# Mutations at the interface of a nanobody and a DUF2007 domain-containing protein

The starting design is a 121-residue nanobody (VHH) that sits against a largely helical face of its target, a DUF2007 domain-containing protein from Pseudomonadota. All structures and binding changes described here are computed by a model of the interface, and none is measured.

Target sequence: MRVVLTSNNLVQLSFLTALLADAGIEAIVLDTHTSIAEGSAGAIPRRLMVESDDFDRACAVLRDAGEL

Starting design: QVQLQESGGGLVQPGGSLRLSCAASGGTLSDGNTSWVRQAPGEGREWVSSILRNSDRTFYADSVKGRFTIARDNVKNTLYLLMDSLKSDDTAVYYCAKGERVYGEPSEMHWGQGTQVTVSS

In silico complex, binder last:
């Protein structure tokens, strides 16, 4: 899995996941915390991740939509 | 500068329907990405749906897919959200937004004032 971008904007991440899915690219959003809960989860950047084989295509899809 | 004004919110029972409108003035909706975003009391903003600039490409959050429909009328310069099968979890203030991206930096986005939707049994 490779990180396409990091963001603390859940609106952006939700849309980008849907945009990639429309192009046939599965994406997941992970935060940066470990299994131990952090005290301020809302301030922690989230990672938008795709399979390594999809990385270049995912970046192209986002750039074509003006999102990257 | 484009200015956005939402309308059409109200109180409905579960299973009900509403149509939200977002009228634009001082600019054109179709040359930007346009979206509906909602915020429930005490919660963060949640992306609902988008329609991309100069296209018919539409996207929906999983929580509303199959129940909500986004539409843009370029003649009336208005964005719509048709909401069916409403649930109590849909209760929120609904905002329309326009920008070069679906959601970018606050200075790059144009937001309406919001319209309240309340789904209550």

Numbering is sequential along each chain and follows no antibody scheme. In the binder's framework, V37 rests on target V11, and W47 spans target V11, S14, F15 and A18. In CDR2, S50, L52 and F59 gather around target F15, while R57 forms a salt bridge with target D22. In CDR3, R101, V102 and Y103 together reach target N9, V11, F15 and E67.

Each trial mutates the binder's parent sequence, meaning the best design up to that point.

## 1. S50K+V102I

Binder S50 and V102 both lie against target F15, and the V102 backbone hydrogen-bonds to target E67. The variant is predicted to associate less readily than the parent sequence and is set aside. It has no reliable pose. A long, charged lysine may fit poorly beside the aromatic ring, but its effect cannot be separated from that of the larger isoleucine.

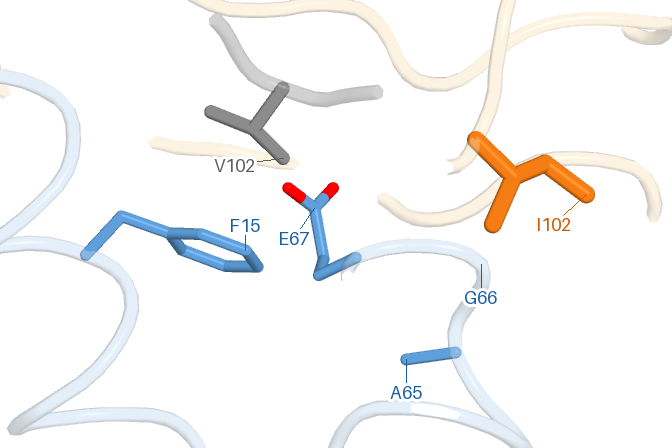
V102I overlaid on the parent's pose near target F15 and E67, with the old side chain gray, the new one orange and target residues blue. Here and below, any dashes link polar atoms that lie close in one sampled model; only those that persist from model to model count as bonds in the text.

## 2. R57W+E100T+V102R

Binder R57 pairs with target D22, E100 grazes target G66, and V102 contacts target F15 and E67. Per the model, binding moves downward, so the parent sequence stays. The variant cannot be placed with confidence. Losing a salt bridge and bringing a charge next to target F15 are both plausible costs.

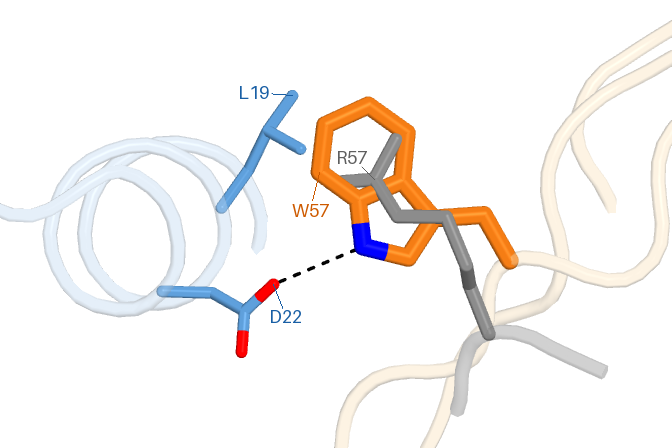
R57W beside target L19 and D22.

## 3. L52S

Binder L52 rests on target F15. Judged against the parent sequence, L52S confers diminished predicted binding and is not kept. No dependable pose emerges, but small, polar serine probably cannot replace the nonpolar surface that leucine offers the ring.

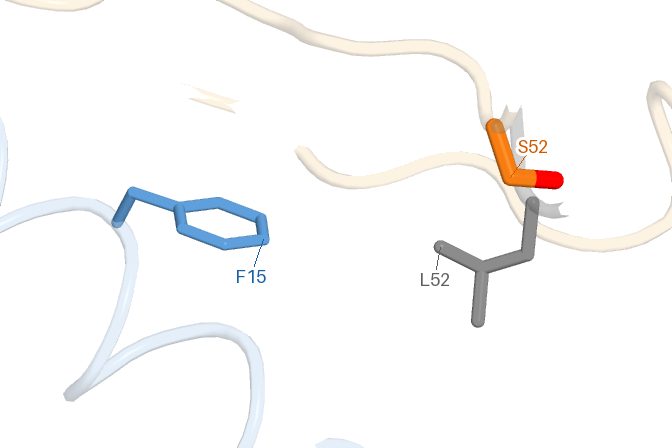
L52S beside target F15.

## 4. L52W+R101N+Y103Q

Binder L52 touches target F15, R101 lies against target E67, and Y103 covers target N9 and V11. Benchmarked against the parent sequence, the variant ranks lower for predicted binding and is dropped. Its placement is uncertain. Tryptophan may crowd target F15, or the smaller amides may give up CDR3 packing.

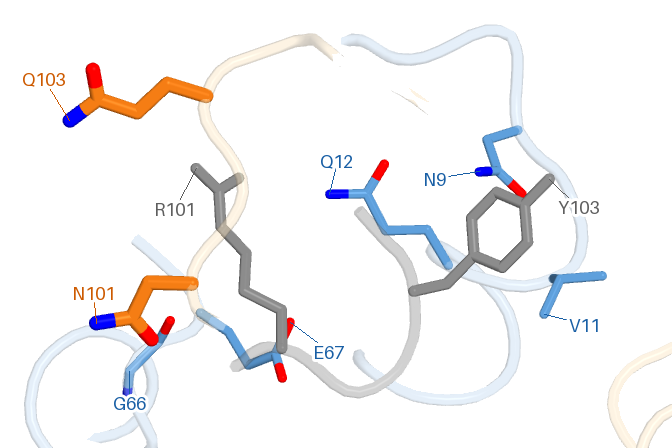
R101N+Y103Q overlaid on the parent's pose near target N9, V11 and E67.

## 5. R57F+V102I

Binder R57 supplies the salt bridge to target D22, and V102 meets target F15 and E67. If R57F+V102I is applied, binding is expected to go down, so the parent sequence stands. The model settles on no clear pose. Phenylalanine cannot form a salt bridge, which may explain the loss, although V102I also appears in trial 1 and could contribute.

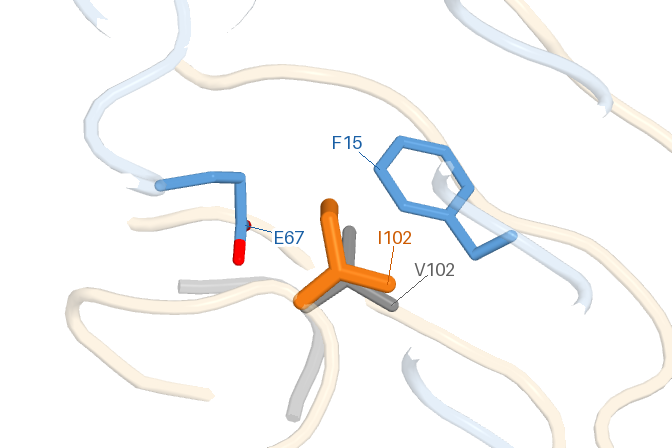
V102I beside target F15 and E67.

## 6. R53Y+F59V+R101Y

Binder R53 has no stable target contact, F59 covers target F15, L19 and D22, and R101 touches target E67. The variant is predicted to associate more readily than the parent sequence and becomes the new parent.

The pose shifts. Binder Y53 settles on target A65, V59 meets target A18 and L19, and Y101 brushes target G66. Binder N33 gains hydrogen bonds to target E67 and the backbone of target A65, while R57 loses its salt bridge and V102 loses its packing and backbone hydrogen bond. The new contacts apparently outweigh the old, though no single mutation can be credited.

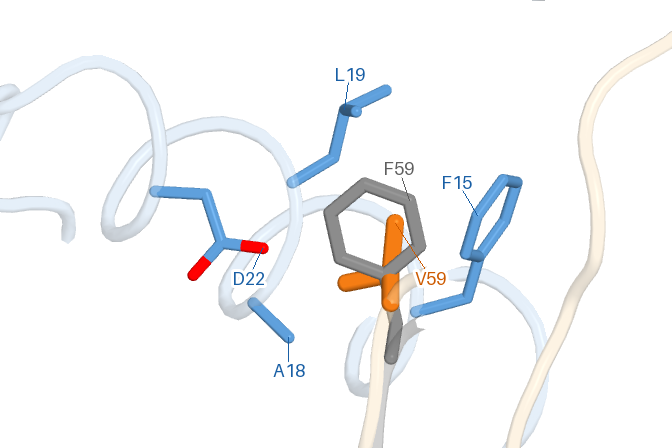
F59V among target F15, A18, L19 and D22.

## 7. Y53V

Binder Y53 lies on target A65. Per the model, binding after Y53V moves sharply downward, and the parent sequence is retained. No trustworthy pose is found. Short, branched valine probably cannot reach the surface that tyrosine covers, and it has no polar tip.

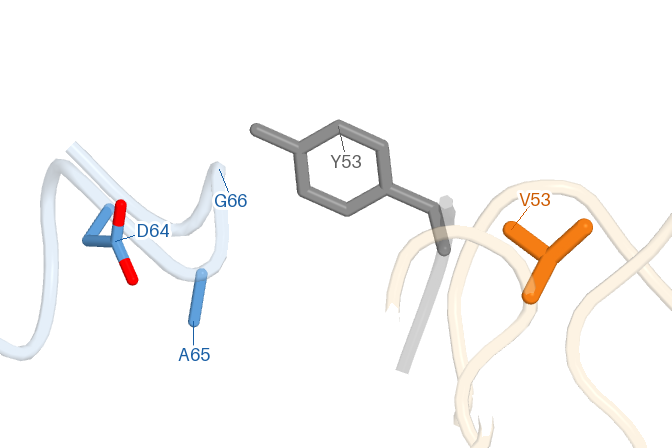
Y53V near target D64, A65 and G66.

## 8. Y53N+V59N+S107L

Binder Y53 contacts target A65, V59 contacts target A18 and L19, and S107 has no consistent partner. Judged against the parent sequence, the combination confers greatly diminished predicted binding and is discarded. Its contacts are unresolved. Asparagine may be too short at binder position 53 or too polar at 59, and S107L may add to the cost.

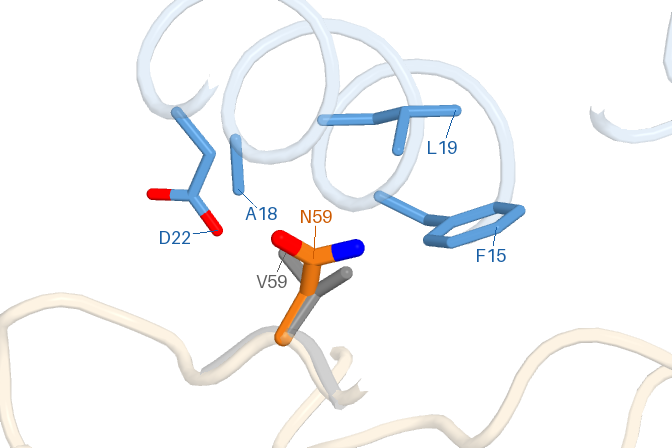
V59N overlaid on the parent's pose near target A18 and L19.

## 9. R57Y

Binder R57 now only skims target L19, D22 and A23. Benchmarked against the parent sequence, R57Y ranks far lower for predicted binding and is not kept. The variant lacks a reliable pose, and such light contacts do not explain so large a loss. Longer-range attraction between arginine and target D22 is one possibility.

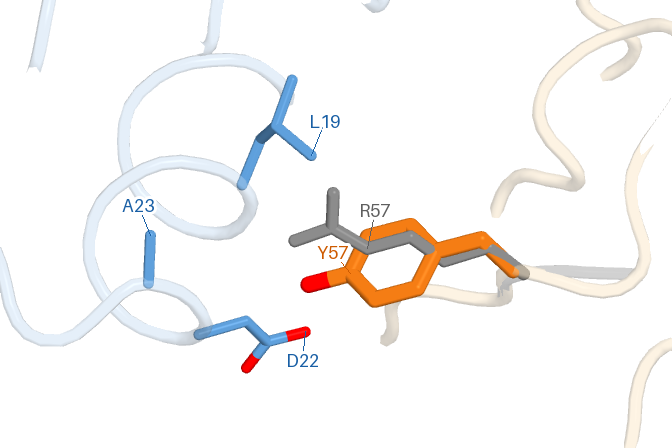
R57Y overlaid on the parent's pose near target L19, D22 and A23.

## 10. Y53F+V59I+S107D

Binder Y53 sits on target A65 and V59 on target A18 and L19, while S107 makes no lasting contact. With these mutations, binding is expected to fall steeply, so the parent sequence stays. The model cannot place the variant securely. The lost hydroxyl, the extra bulk of isoleucine or a new negative charge facing an acidic target could each be responsible.

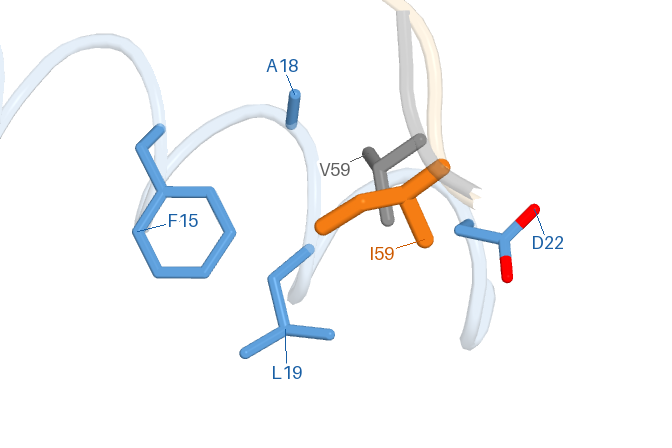
V59I among target F15, A18, L19 and D22.

## 11. V59M+Y101L+S107K

Binder V59 meets target A18 and L19, Y101 grazes target G66, and S107 has no regular partner. The variant is predicted to associate far less readily than the parent sequence and is set aside. No convincing pose results. Methionine may be too long for the space valine occupies, but the other mutations cannot be excluded.

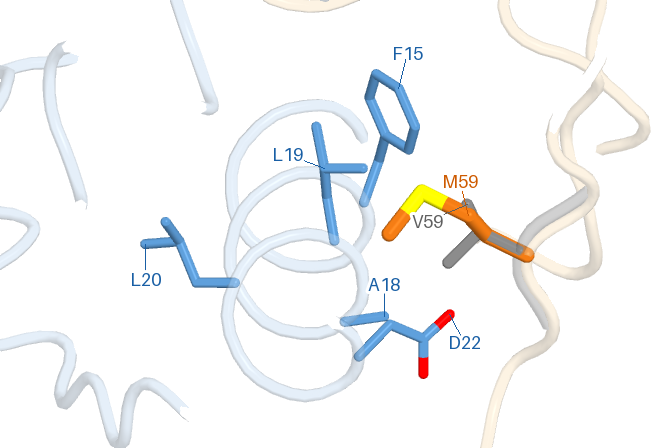
V59M overlaid on the parent's pose near target F15, A18, L19 and D22.

## 12. M109W

Binder M109, in CDR3, makes no persistent contact with the target. Per the model, binding after M109W moves strongly upward, and the variant becomes the parent sequence. W109 lies against target V11 and Q12. Its broad, rigid indole probably covers surface that flexible methionine leaves unused, extending the framework's nonpolar contact around target V11.

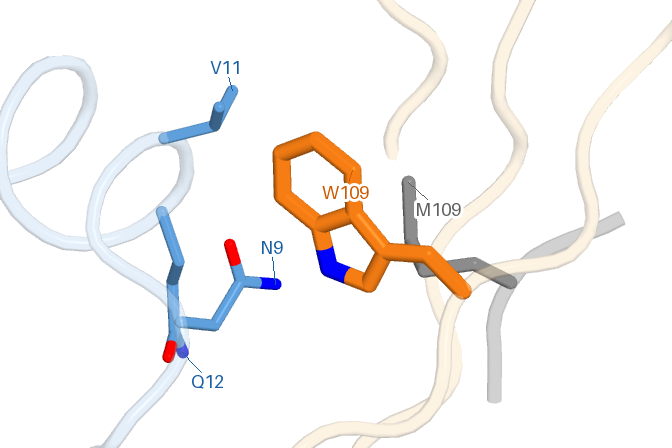
M109W beside target N9, V11 and Q12.

## 13. L52V+Y101E+S107L

In this parent, binder L52 contacts target F15 and A65, Y101 rests on target E67 and L68, and S107 brushes target Q12. Judged against the parent sequence, the mutations confer much weaker predicted binding and are dropped. The pose is undetermined. Valine may fall short of target F15, and glutamate may be repelled by target E67.

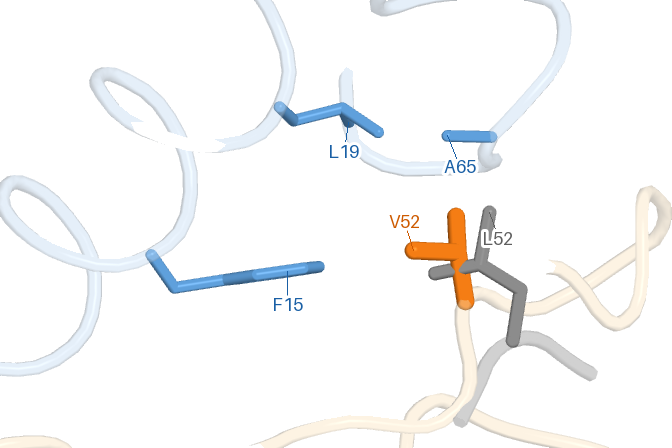
L52V overlaid on the parent's pose near target F15, L19 and A65.

## 14. S50E

Binder S50 sits against target F15. Benchmarked against the parent sequence, S50E ranks far lower for predicted binding, so serine stays. The model offers no firm placement. Glutamate is probably too large here, and burying its charge beside a nonpolar ring would be costly.

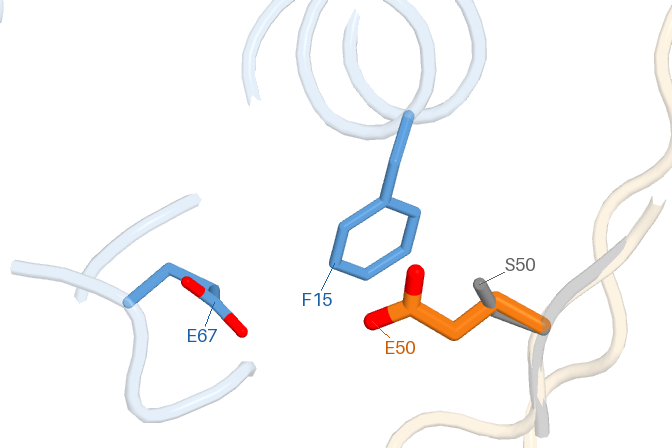
S50E overlaid on the parent's pose near target F15 and E67.

## 15. Y53Q

Binder Y53 now covers target A65 and G66. If Y53Q is applied, binding is expected to stay about flat, and the parent sequence keeps tyrosine. Q53 touches the same residues only lightly, so close aromatic packing seems dispensable in this parent. Given the loss with valine in an earlier parent, reach and a neutral polar tip may matter more.

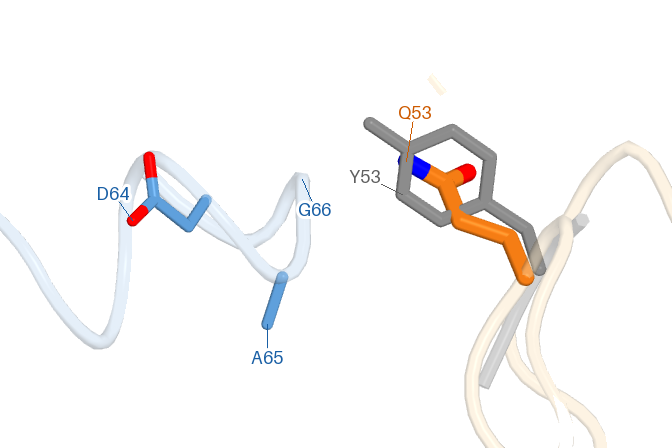
Y53Q near target D64, A65 and G66.

## 16. Y101I+W109H

Binder Y101 contacts target E67 and L68, and W109 contacts target V11 and Q12. The variant is predicted to associate much less readily than the parent sequence and is discarded. It has no dependable pose. Smaller, more polar histidine probably covers target V11 less well, in keeping with trial 12, although Y101I may share the cost.

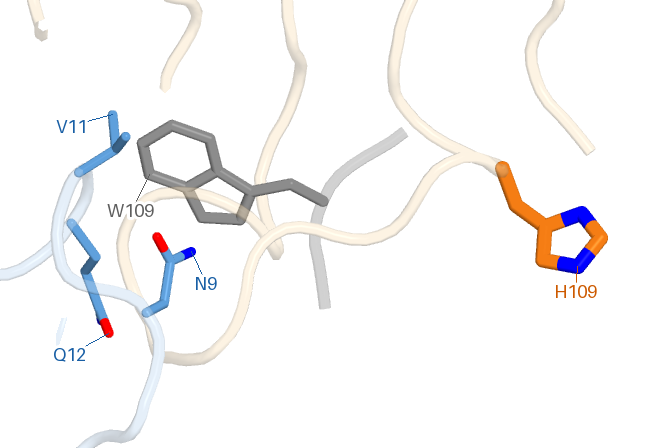
W109H overlaid on the parent's pose near target N9, V11 and Q12.

## 17. S50W

Binder S50 touches target F15. Per the model, binding after S50W moves far below that of the parent sequence, which is retained.

W50 meets target Q12 and F15 in a shifted pose. Binder V59 gains contact with target F15, and W109 hydrogen-bonds to target Q12. However, binder W47 loses its packing on target V11 and A18, as does Y53 on target A65. The bulky ring appears to displace contacts worth more than those it adds.

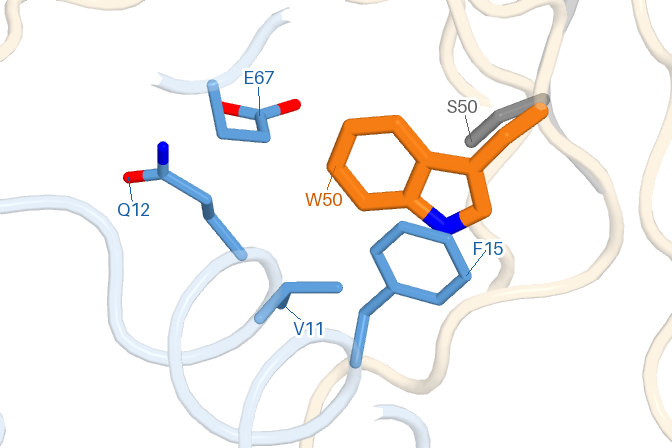
S50W near target V11, Q12, F15 and E67, with the parent overlaid on the variant's pose.

## 18. Y101P+Y103G

Binder Y101 lies against target E67 and L68, while Y103 no longer has a stable contact. Judged against the parent sequence, the pair confers improved predicted binding and is carried forward.

Neither new residue holds a contact with the target. Instead, binder P106 comes to rest on target E67 and the S107 backbone hydrogen-bonds to target N9, while Y53 gives up packing on target G66. Proline restricts the backbone and glycine frees it, so together they may reshape CDR3 to bring other residues into reach.

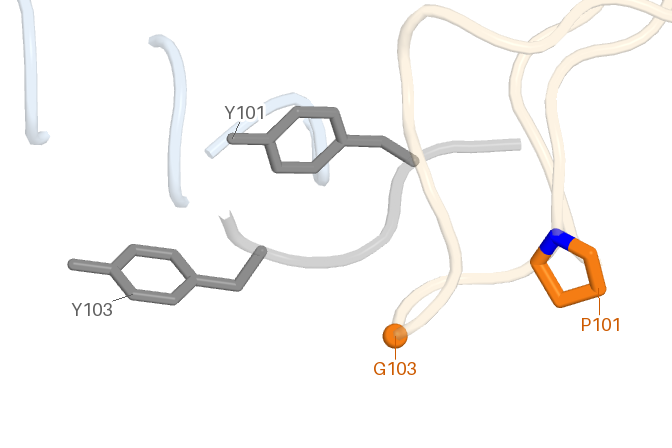
Y101P+Y103G, with the parent overlaid on the variant's pose and no target residue close enough to draw.

## The final design and what the target wants

The best design overall carries R53Y+F59V+R101P+Y103G+M109W relative to the start. It ranks far above the start for predicted binding, and its interface is modelled with confidence.

Final design: QVQLQESGGGLVQPGGSLRLSCAASGGTLSDGNTSWVRQAPGEGREWVSSILYNSDRTVYADSVKGRFTIARDNVKNTLYLLMDSLKSDDTAVYYCAKGEPVGGEPSEWHWGQGTQVTVSS

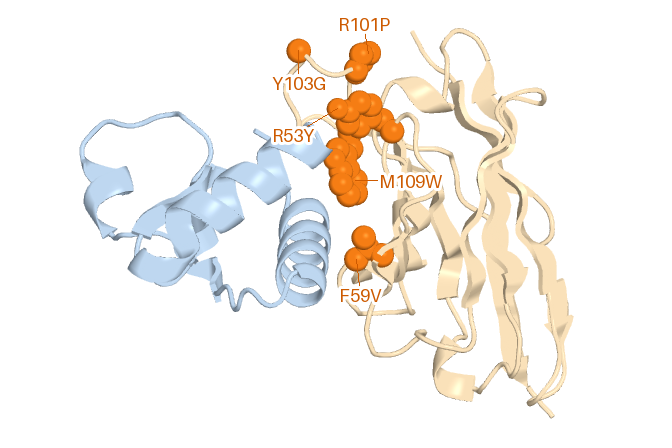
The whole final complex, with the target pale blue, the binder pale orange and side chains that differ from the start as orange spheres.

The predictions favor close, mostly nonpolar cover of the target helix running through V11, F15 and L19. Binder V37, W47, W109 and W111 surround target V11, and tryptophan at 109 is the only gain traced to a single mutation. Binder N33, W47, S50 and L52 enclose target F15, with a small side chain preferred at 50 and leucine at 52. Compact V59 appears to suit target A18 and L19, although that position is never varied alone.

Around this core, the predictions favor neutral polar contacts. Binder N33 hydrogen-bonds to target E67 and the target A65 backbone, Y53 to the target D64 backbone, and the S107 backbone to target N9. Glutamine is tolerated at binder position 53, and arginine is preferred at 57 even without its salt bridge. Binder P101 and G103 seem to help as a pair through loop shape.

The predictions argue against bulk or charge at binder position 50, serine at 52, valine at 53 and aromatic residues at 57. Replacing V59, S107 or W109 also accompanies large predicted losses, but only in combination with other mutations, so those cautions are less certain.